# Editing an antibody Fv against NADH-quinone reductase

The target was NADH-quinone reductase from Alteromonadaceae.

Target sequence: MNKFYFRDIENDPVVINYLEVQSFEMNVYLVLICIGQRSGLVYDNEDKPMRFYSAGQIRELFAHCHVEKSVMKHDTPYDEMIGNPPKASHSVALPFTMALPY

Starting Fv, numbered sequentially along each chain: VH: QVQLQQSGAELARPGASVKLSCKASGYTFTDYEISWVKQRTGQGLEWIGENNPYLDKTYHNEKFRGKATLTADKSSSTAYVQLSSLTSEDSAVYFCARFDDDEGRVYWGQGTLVTVSA VL: DVLMTQTPLSLPVSLGDQASISCRSSQSLQNPLLKSPVEWYLQKPGQSPKLLIYKDSNRASGVPDRFSGSGSGTDFTLKISRVEAEDLGVYYCFQSTESTSTFGGGTKLEIK

Here is the predicted structure of the unmutated complex.
């Protein structure tokens, strides 16, 4: 997958076809985006997946973008990784609004 | 080590369909797209398309839309290409590949020969 | 789809010569959101292609420093400073940034 550096997005009105908020333990979030037919995580200036700490932060930081579709996924427990996992262990994707409360 | 192991050679008649497989090992299957590449004898490389097993999304070279159907099975870490309505133009070697991850790491399957003859 | 026009189709050289292979894309590959990763591959008969250059100018592991890649926008070049016998084969440029991925038509590097 691609890397999308946040510094390249943060000041431009970017059209994002798909935005996925990935929720992890300890209120850590990652963001995966699609621009056209290319997809990948949003990265920080240290060349690491950018960490976000609330849904509100994500909405504010991407408020200048036009996001066509946005969802949130949570990791499922991966007990199935202890052997030959069955098909498609798969986080539930829930709608995620990009709208700011203000 | 990352490996892409492709299915064996196929002999088919015009008008039939064939489904080729590419089994991935040595990495987390859903972290990377799998691409398919066609090469006719003595000809260049043609990118057919790719499947993103995380998003369940497929992208095609427009030339192959309707000819090639790309799928993946996450539980077996296997990518597939199905070629439909076969003609002699479909006779080629078909490669699967995991292209560069910005670190200069590219992996190719060994190729599968498809022969279409009456 | 982005077209990659590769020239020349055949490049006869003597050993020790410099070789230059060109690729031109039908659209600019300078997208600041998607790094413009033009790659160069060498394919020898009966083998899968081998990566030489990635991200326009980075040599892959084990590739001699006589290989260099350059270019931006629509024009990309692979140079071999001194051709050796092991360099013979067919070279392909490849793009995967702006839309679907695309190979160039190939350049056969051959003696004489």
């Amino acid at each position: 997958m691609n890397k999308f550096y946040f510094r390249d997005i943060e000041n431009d009105p970017v059209v994002i076809n798909y935005l996925e908020v990935q929720s992890f333990e300890m209120n850590v979030y990652l963001v995966l985006i699609c621009i056209g037919q290319r997809s990948g995580l949003v990265y920080d200036n240290e060349d690491k997946p950018m960490r976000f700490y609330s849904a509100g932060q994500i909405r504010e930081l991407f408020a200048h973008c036009h996001v066509e579709k946005s969802v949130m996924k949570h990791d499922t427990p991966y007990d199935e990784m202890i052997g030959n996992p069955p098909k498609a262990s798969h986080s539930v994707a829930l709608p995620f609004t990009m709208a700011l409360p203000y | 080590q990352v490996q892409l192991q492709q299915s064996g050679a196929e002999l088919a008649r015009p008008g039939a369909s064939v489904k080729l497989s590419c089994k991935a090992s040595g990495y987390t299957f859903t972290d990377y797209e799998i691409s398919w590449v066609k090469q006719r004898t003595g000809q260049g490389l043609e990118w057919i398309g790719e499947n993103n097993p995380y998003l369940d999304k497929t992208y095609h070279n427009e030339k192959f839309r309707g000819k090639a159907t790309l799928t993946a099975d996450k539980s077996s870490s296997t990518a597939y290409v199905q070629l439909s309505s076969l003609t002699s133009e479909d006779s080629a070697v078909y490669f699967c590949a995991r292209f560069d991850d910005d670190e200069g790491r590219v992996y190719w399957g060994q190729g599968t020969l498809v022969t279409v003859s009456a | 789809d982005v077209l990659m026009t590769q020239t020349p189709l055949s490049l006869p050289v003597s050993l020790g010569d410099q070789a230059s292979i060109s690729c031109r894309s039908s659209q600019s590959l300078q997208n600041p959101l998607l790094k413009s990763p033009v790659e160069w591959y060498l394919q020898k008969p009966g083998q899968s292609p081998k990566l030489l250059i990635y991200k326009d100018s980075n040599r892959a592991s084990g590739v001699p420093d006589r290989f260099s890649g350059s270019g931006s926008g629509t024009d990309f070049t692979l140079k071999i400073s001194r051709v050796e016998a092991e360099d013979l084969g067919v070279y392909y440029c490849f793009q995967s940034t702006e839309s679907t991925s695309t190979f160039g038509g190939g350049t056969k590097l051959e003696i004489k």

All structures and changes in binding described here were computed predictions, not experimental observations.

## Heavy CDR2 and the light-chain loops

Variant 1, heavy Y54->H with light L34->Y, was a far poorer predicted binder than the starting template. Heavy Y54 had lain against target M1, E20 and L32 and hydrogen-bonded to E20 and Q22, while light L34 had touched target N2, F4 and R38. The variant could not be placed reliably on the target, so its contacts offered no explanation.

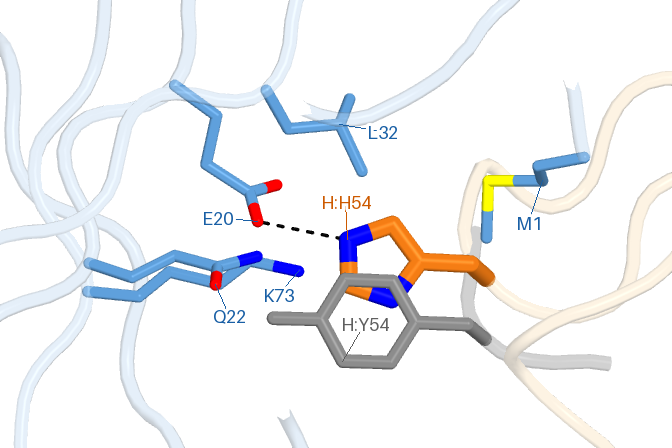
Heavy Y54->H, with the old side chain gray, the new one orange, and target M1, E20, Q22, L32 and K73 blue. Dashes in these pictures mark polar contacts in a single prediction; only those that persist from model to model count as bonds in the text.

Variant 2 combined heavy E50->Q, heavy Y59->T and light T97->P, and scored about level with the template. Neutralizing heavy E50 exchanged a salt bridge with target R38 for a hydrogen bond to the backbone of target Q37, a residue that heavy T59 and light P97 only grazed. The binder shifted, with gains and losses that apparently balanced, and the template was retained.

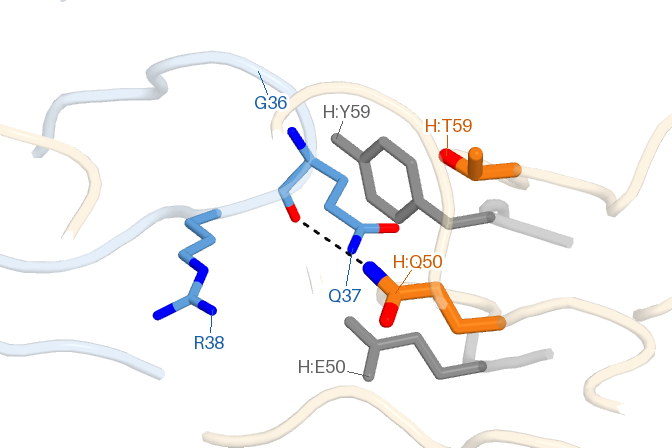
Heavy E50->Q and Y59->T beside target G36, Q37 and R38.

In variant 3, heavy Y59->S and light S96->P left predicted affinity essentially unchanged and were not kept. The small serine gave up most of the contact with target Q37. Light P96 preserved the hydrogen bond to target R38, which used the binder's backbone and so did not need the serine side chain.

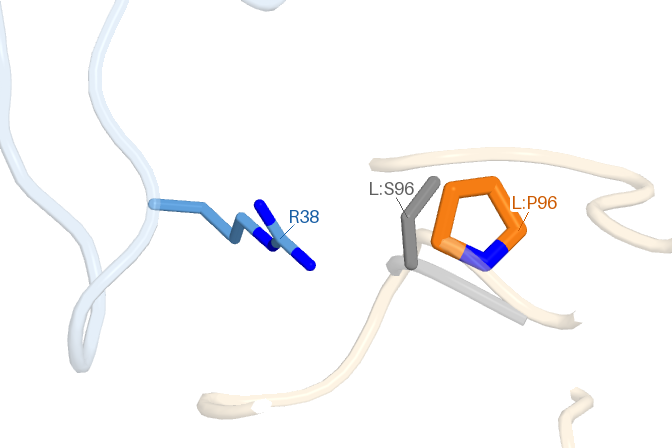
Light S96->P beside target R38.

Heavy N52->D and light S96->Y, in variant 4, were together computed to be unfavorable. Heavy position 52 lost its hydrogen bond to target S39, and light Y96 rested against target R38 without the earlier backbone bond. The binder also moved, losing the salt bridge from heavy E50 to target R38. These polar losses may have outweighed the contacts gained elsewhere.

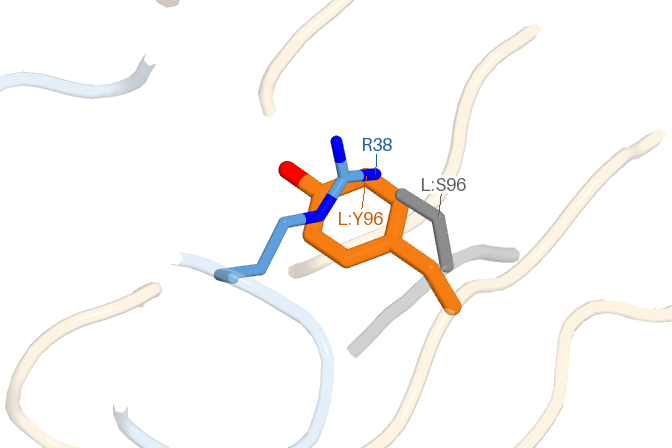
Light S96->Y near target R38, with the old binder overlaid on the new pose.

Variant 5 carried heavy E50->D, heavy Y59->Q and light S99->D, and was computed to be roughly neutral. The shorter heavy D50 still paired with target R38, and heavy Q59 added a hydrogen bond to target Q37, while light D99 stayed peripheral. Lost packing against target M1 and F4 may have offset the gain. The template stayed as it was.

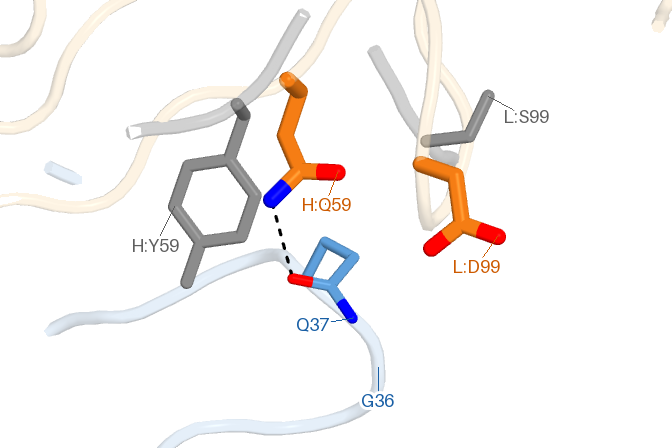
Heavy Y59->Q and light S99->D beside target G36 and Q37.

With heavy Y59->F and light L33->V, variant 6 had higher predicted affinity and became the template. Heavy F59 covered target G36 as well as Q37. Light V33 left target I35, kept D8 and reached F4, I9 and V14, nonpolar partners suited to valine. The binder shifted: heavy E33 bonded to target S39 instead of M1, and heavy E50 lost its salt bridge. Better hydrophobic packing was a plausible cause, though neither edit could be credited alone.

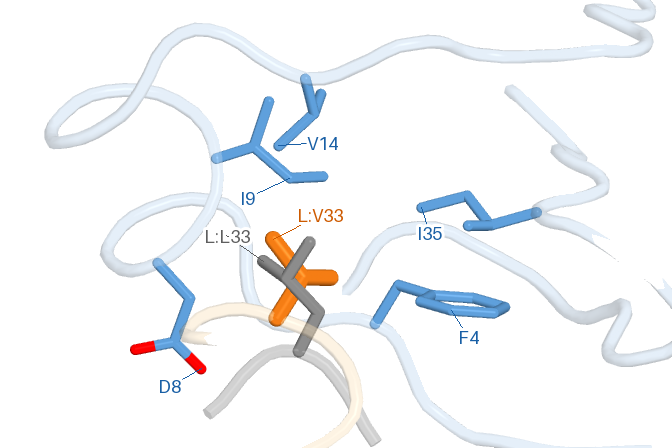
Light L33->V among target F4, D8, I9, V14 and I35.

## Around target E20 and the amino terminus

Variant 7, heavy Y54->E with light P32->V, scored below the new template. Where tyrosine had hydrogen-bonded to target E20, glutamate put one negative charge beside another, probably costing more than its new salt bridge with target K73 returned. Light V32 also lost most of the proline's contact with target D12.

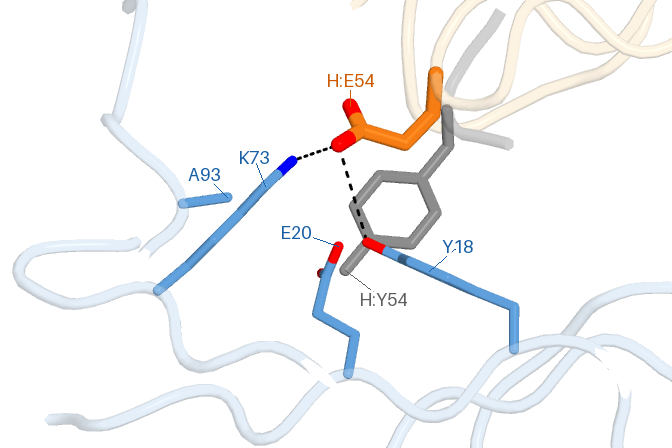
Heavy Y54->E near target Y18, E20, K73 and A93, with the old binder overlaid on the new pose.

The edits in variant 8, heavy D31->S, Y32->F and Y54->T, were predicted to diminish binding. Heavy F32 leaned on target M1, but heavy position 31 lost its backbone bond to that residue. Heavy T54 touched target Y18 and C34 instead of E20, suggesting that threonine was too short to replace the tyrosine's hydrogen bond.

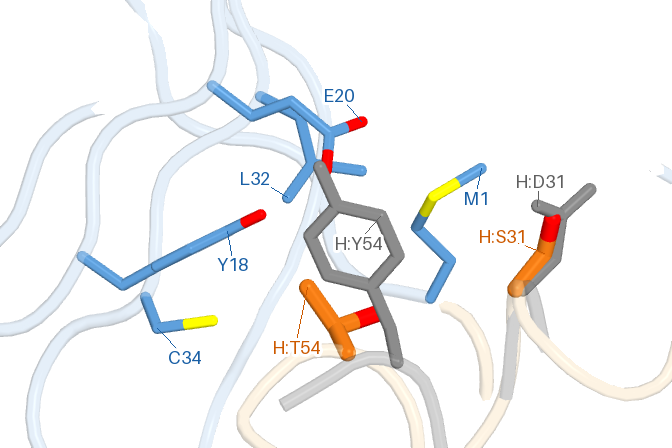
Heavy Y54->T and D31->S near target M1, Y18, E20, L32 and C34, with the old binder overlaid on the new pose.

Variant 9 joined heavy Y54->E to light T100->S and S101->Y, and predicted affinity was far lower. In the template, heavy Y54 had hydrogen-bonded to target E20, and light S101 to target Q37. No dependable complex emerged, so charge repulsion at the first site and crowding at the second remained conjectures.

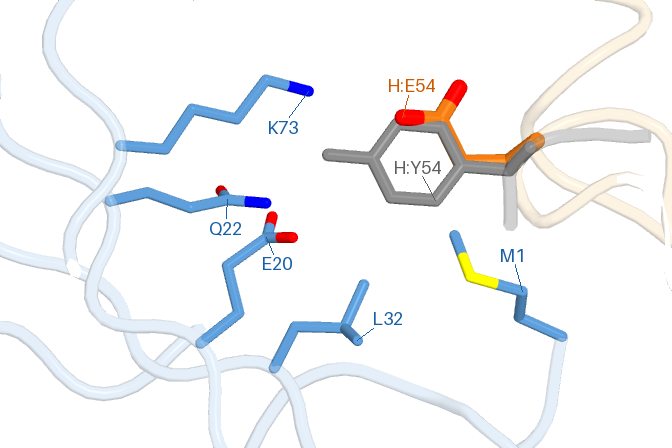
Heavy Y54->E with target M1, E20, Q22, L32 and K73.

Variant 10, with heavy E33->H, heavy Y54->R and light P32->K, was a better predicted binder and became the template. Heavy R54 formed a salt bridge with target E20 and lay against Y18 and L32, although it also approached the positive K73. Heavy H33 kept the bond to target S39 and added packing and a bond to the backbone of target Q37. Light K32 touched target D8 rather than D12. Positive side chains near acidic ones probably helped, but the three contributions could not be separated.

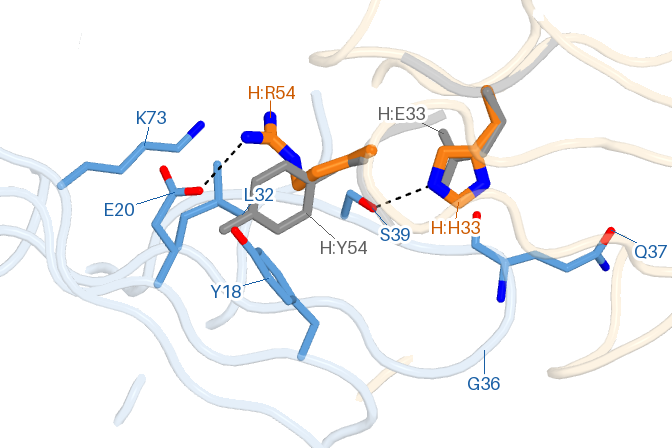
Heavy Y54->R and E33->H near target Y18, E20, L32, G36, Q37, S39 and K73, with the old binder overlaid on the new pose.

Variant 11, heavy D31->Q with light S101->L, scored far below this template. Heavy D31 had rested on target M1, and light S101 had hydrogen-bonded to target Q37, which a leucine side chain cannot do. That loss may have mattered, but the variant's placement was too uncertain to tell.

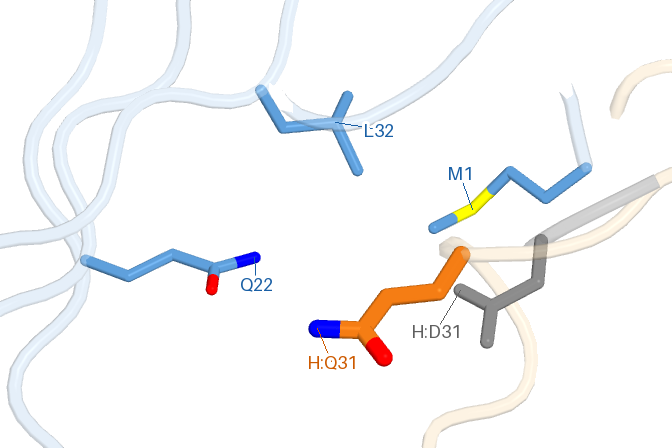
Heavy D31->Q with target M1, Q22 and L32.

## The target Q37 loop and its flanks

In variant 12, heavy F59->Y and E103->Q made little difference to predicted affinity and were not carried forward. The restored hydroxyl bonded to the backbone of target G36, while heavy Q103 traded a salt bridge with target K3 for a bond to the backbone of M1. Heavy D101 gained contacts as heavy D102 lost others, so the changes may have cancelled.

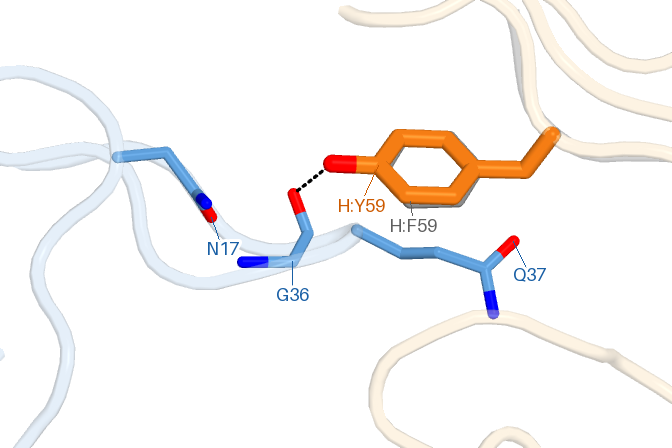
Heavy F59->Y beside target N17, G36 and Q37.

Light S96->R and T97->S were together predicted to boost binding, making variant 13 the template. Light S96 had only brushed target Q37 and R38, whereas arginine lay against both, bonding to the Q37 backbone through its side chain and to R38 through its own backbone. Light S97 kept the backbone bond to target Q37. The closer fit seemed to outweigh the proximity of two positive arginines, though new heavy-chain contacts with target M1, N2 and R38 may also have contributed.

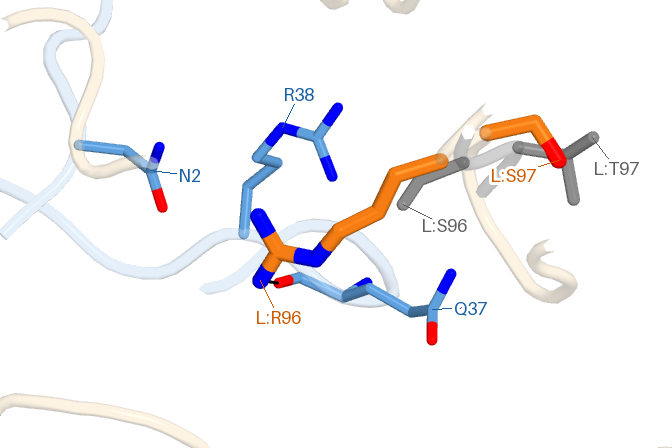
Light S96->R and T97->S beside target N2, Q37 and R38.

Variant 14 introduced heavy D31->V, light K32->N and light E98->L, and was a poorer predicted binder. Light K32 had by then formed a salt bridge with target D12, which neutral asparagine lost. Heavy V31 added contact with target G83, and light L98 reached target I35 while keeping its backbone bond to Q37. The added packing apparently could not make up for the charge pair and for contacts lost at target N2, K3 and S39.

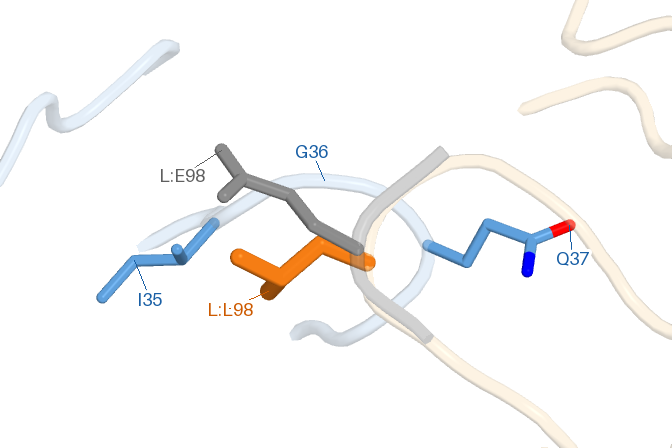
Light E98->L beside target I35, G36 and Q37.

The pairing of heavy R54->P and light T100->I in variant 15 was computed to be strongly unfavorable. Proline still touched target Y18 but lost L32 and the salt bridge with E20, and light I100 no longer made the backbone bond to target Q37. Weakening both sites at once could account for the large drop.

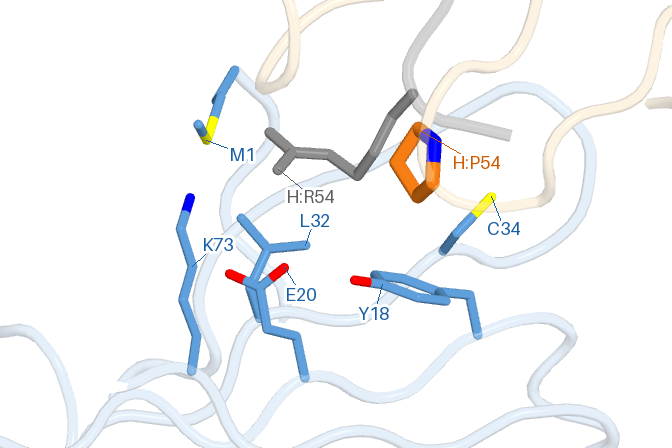
Heavy R54->P with target M1, Y18, E20, L32, C34 and K73.

## The whole interface

Variant 13 was the best design, with far higher predicted affinity than the start. It carried heavy E33->H, Y54->R and Y59->F, and light P32->K, L33->V, S96->R and T97->S, and its interface was modelled with confidence.

Final Fv: VH: QVQLQQSGAELARPGASVKLSCKASGYTFTDYHISWVKQRTGQGLEWIGENNPRLDKTFHNEKFRGKATLTADKSSSTAYVQLSSLTSEDSAVYFCARFDDDEGRVYWGQGTLVTVSA VL: DVLMTQTPLSLPVSLGDQASISCRSSQSLQNKVLKSPVEWYLQKPGQSPKLLIYKDSNRASGVPDRFSGSGSGTDFTLKISRVEAEDLGVYYCFQRSESTSTFGGGTKLEIK

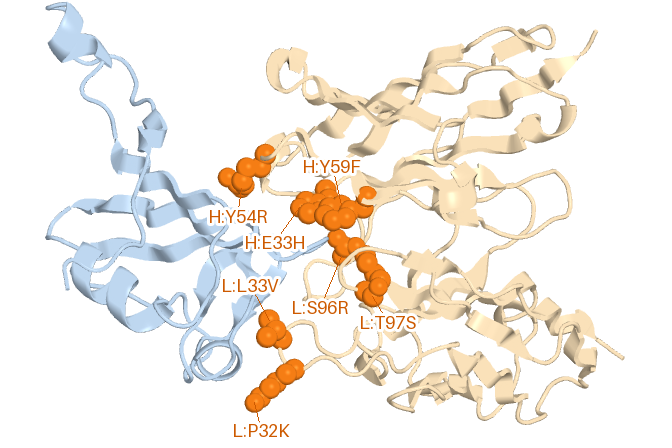
The final complex, with the target pale blue, the binder pale orange and the side chains that differ from the start as orange spheres.

Because edits always came in groups, preferences at single positions remained inferences. The predictions favored a binder that surrounded target Q37, R38 and S39 with hydrogen bonds, using histidine at heavy 33, arginine at light 96, serine at light 101 and the backbone of light CDR3. At heavy 54 they favored a long hydrogen-bond donor able to reach target E20, ideally a positive one. They also favored lysine at light 32 near target D8 and D12, and a compact hydrophobic residue at light 33 against target F4. Heavy 59 was tolerant, and either phenylalanine or tyrosine could cover target G36 and Q37.

The predictions argued against acidic or shorter residues at heavy 54, bulky replacements at light 100 and 101, and giving up established polar contacts merely to add nonpolar surface.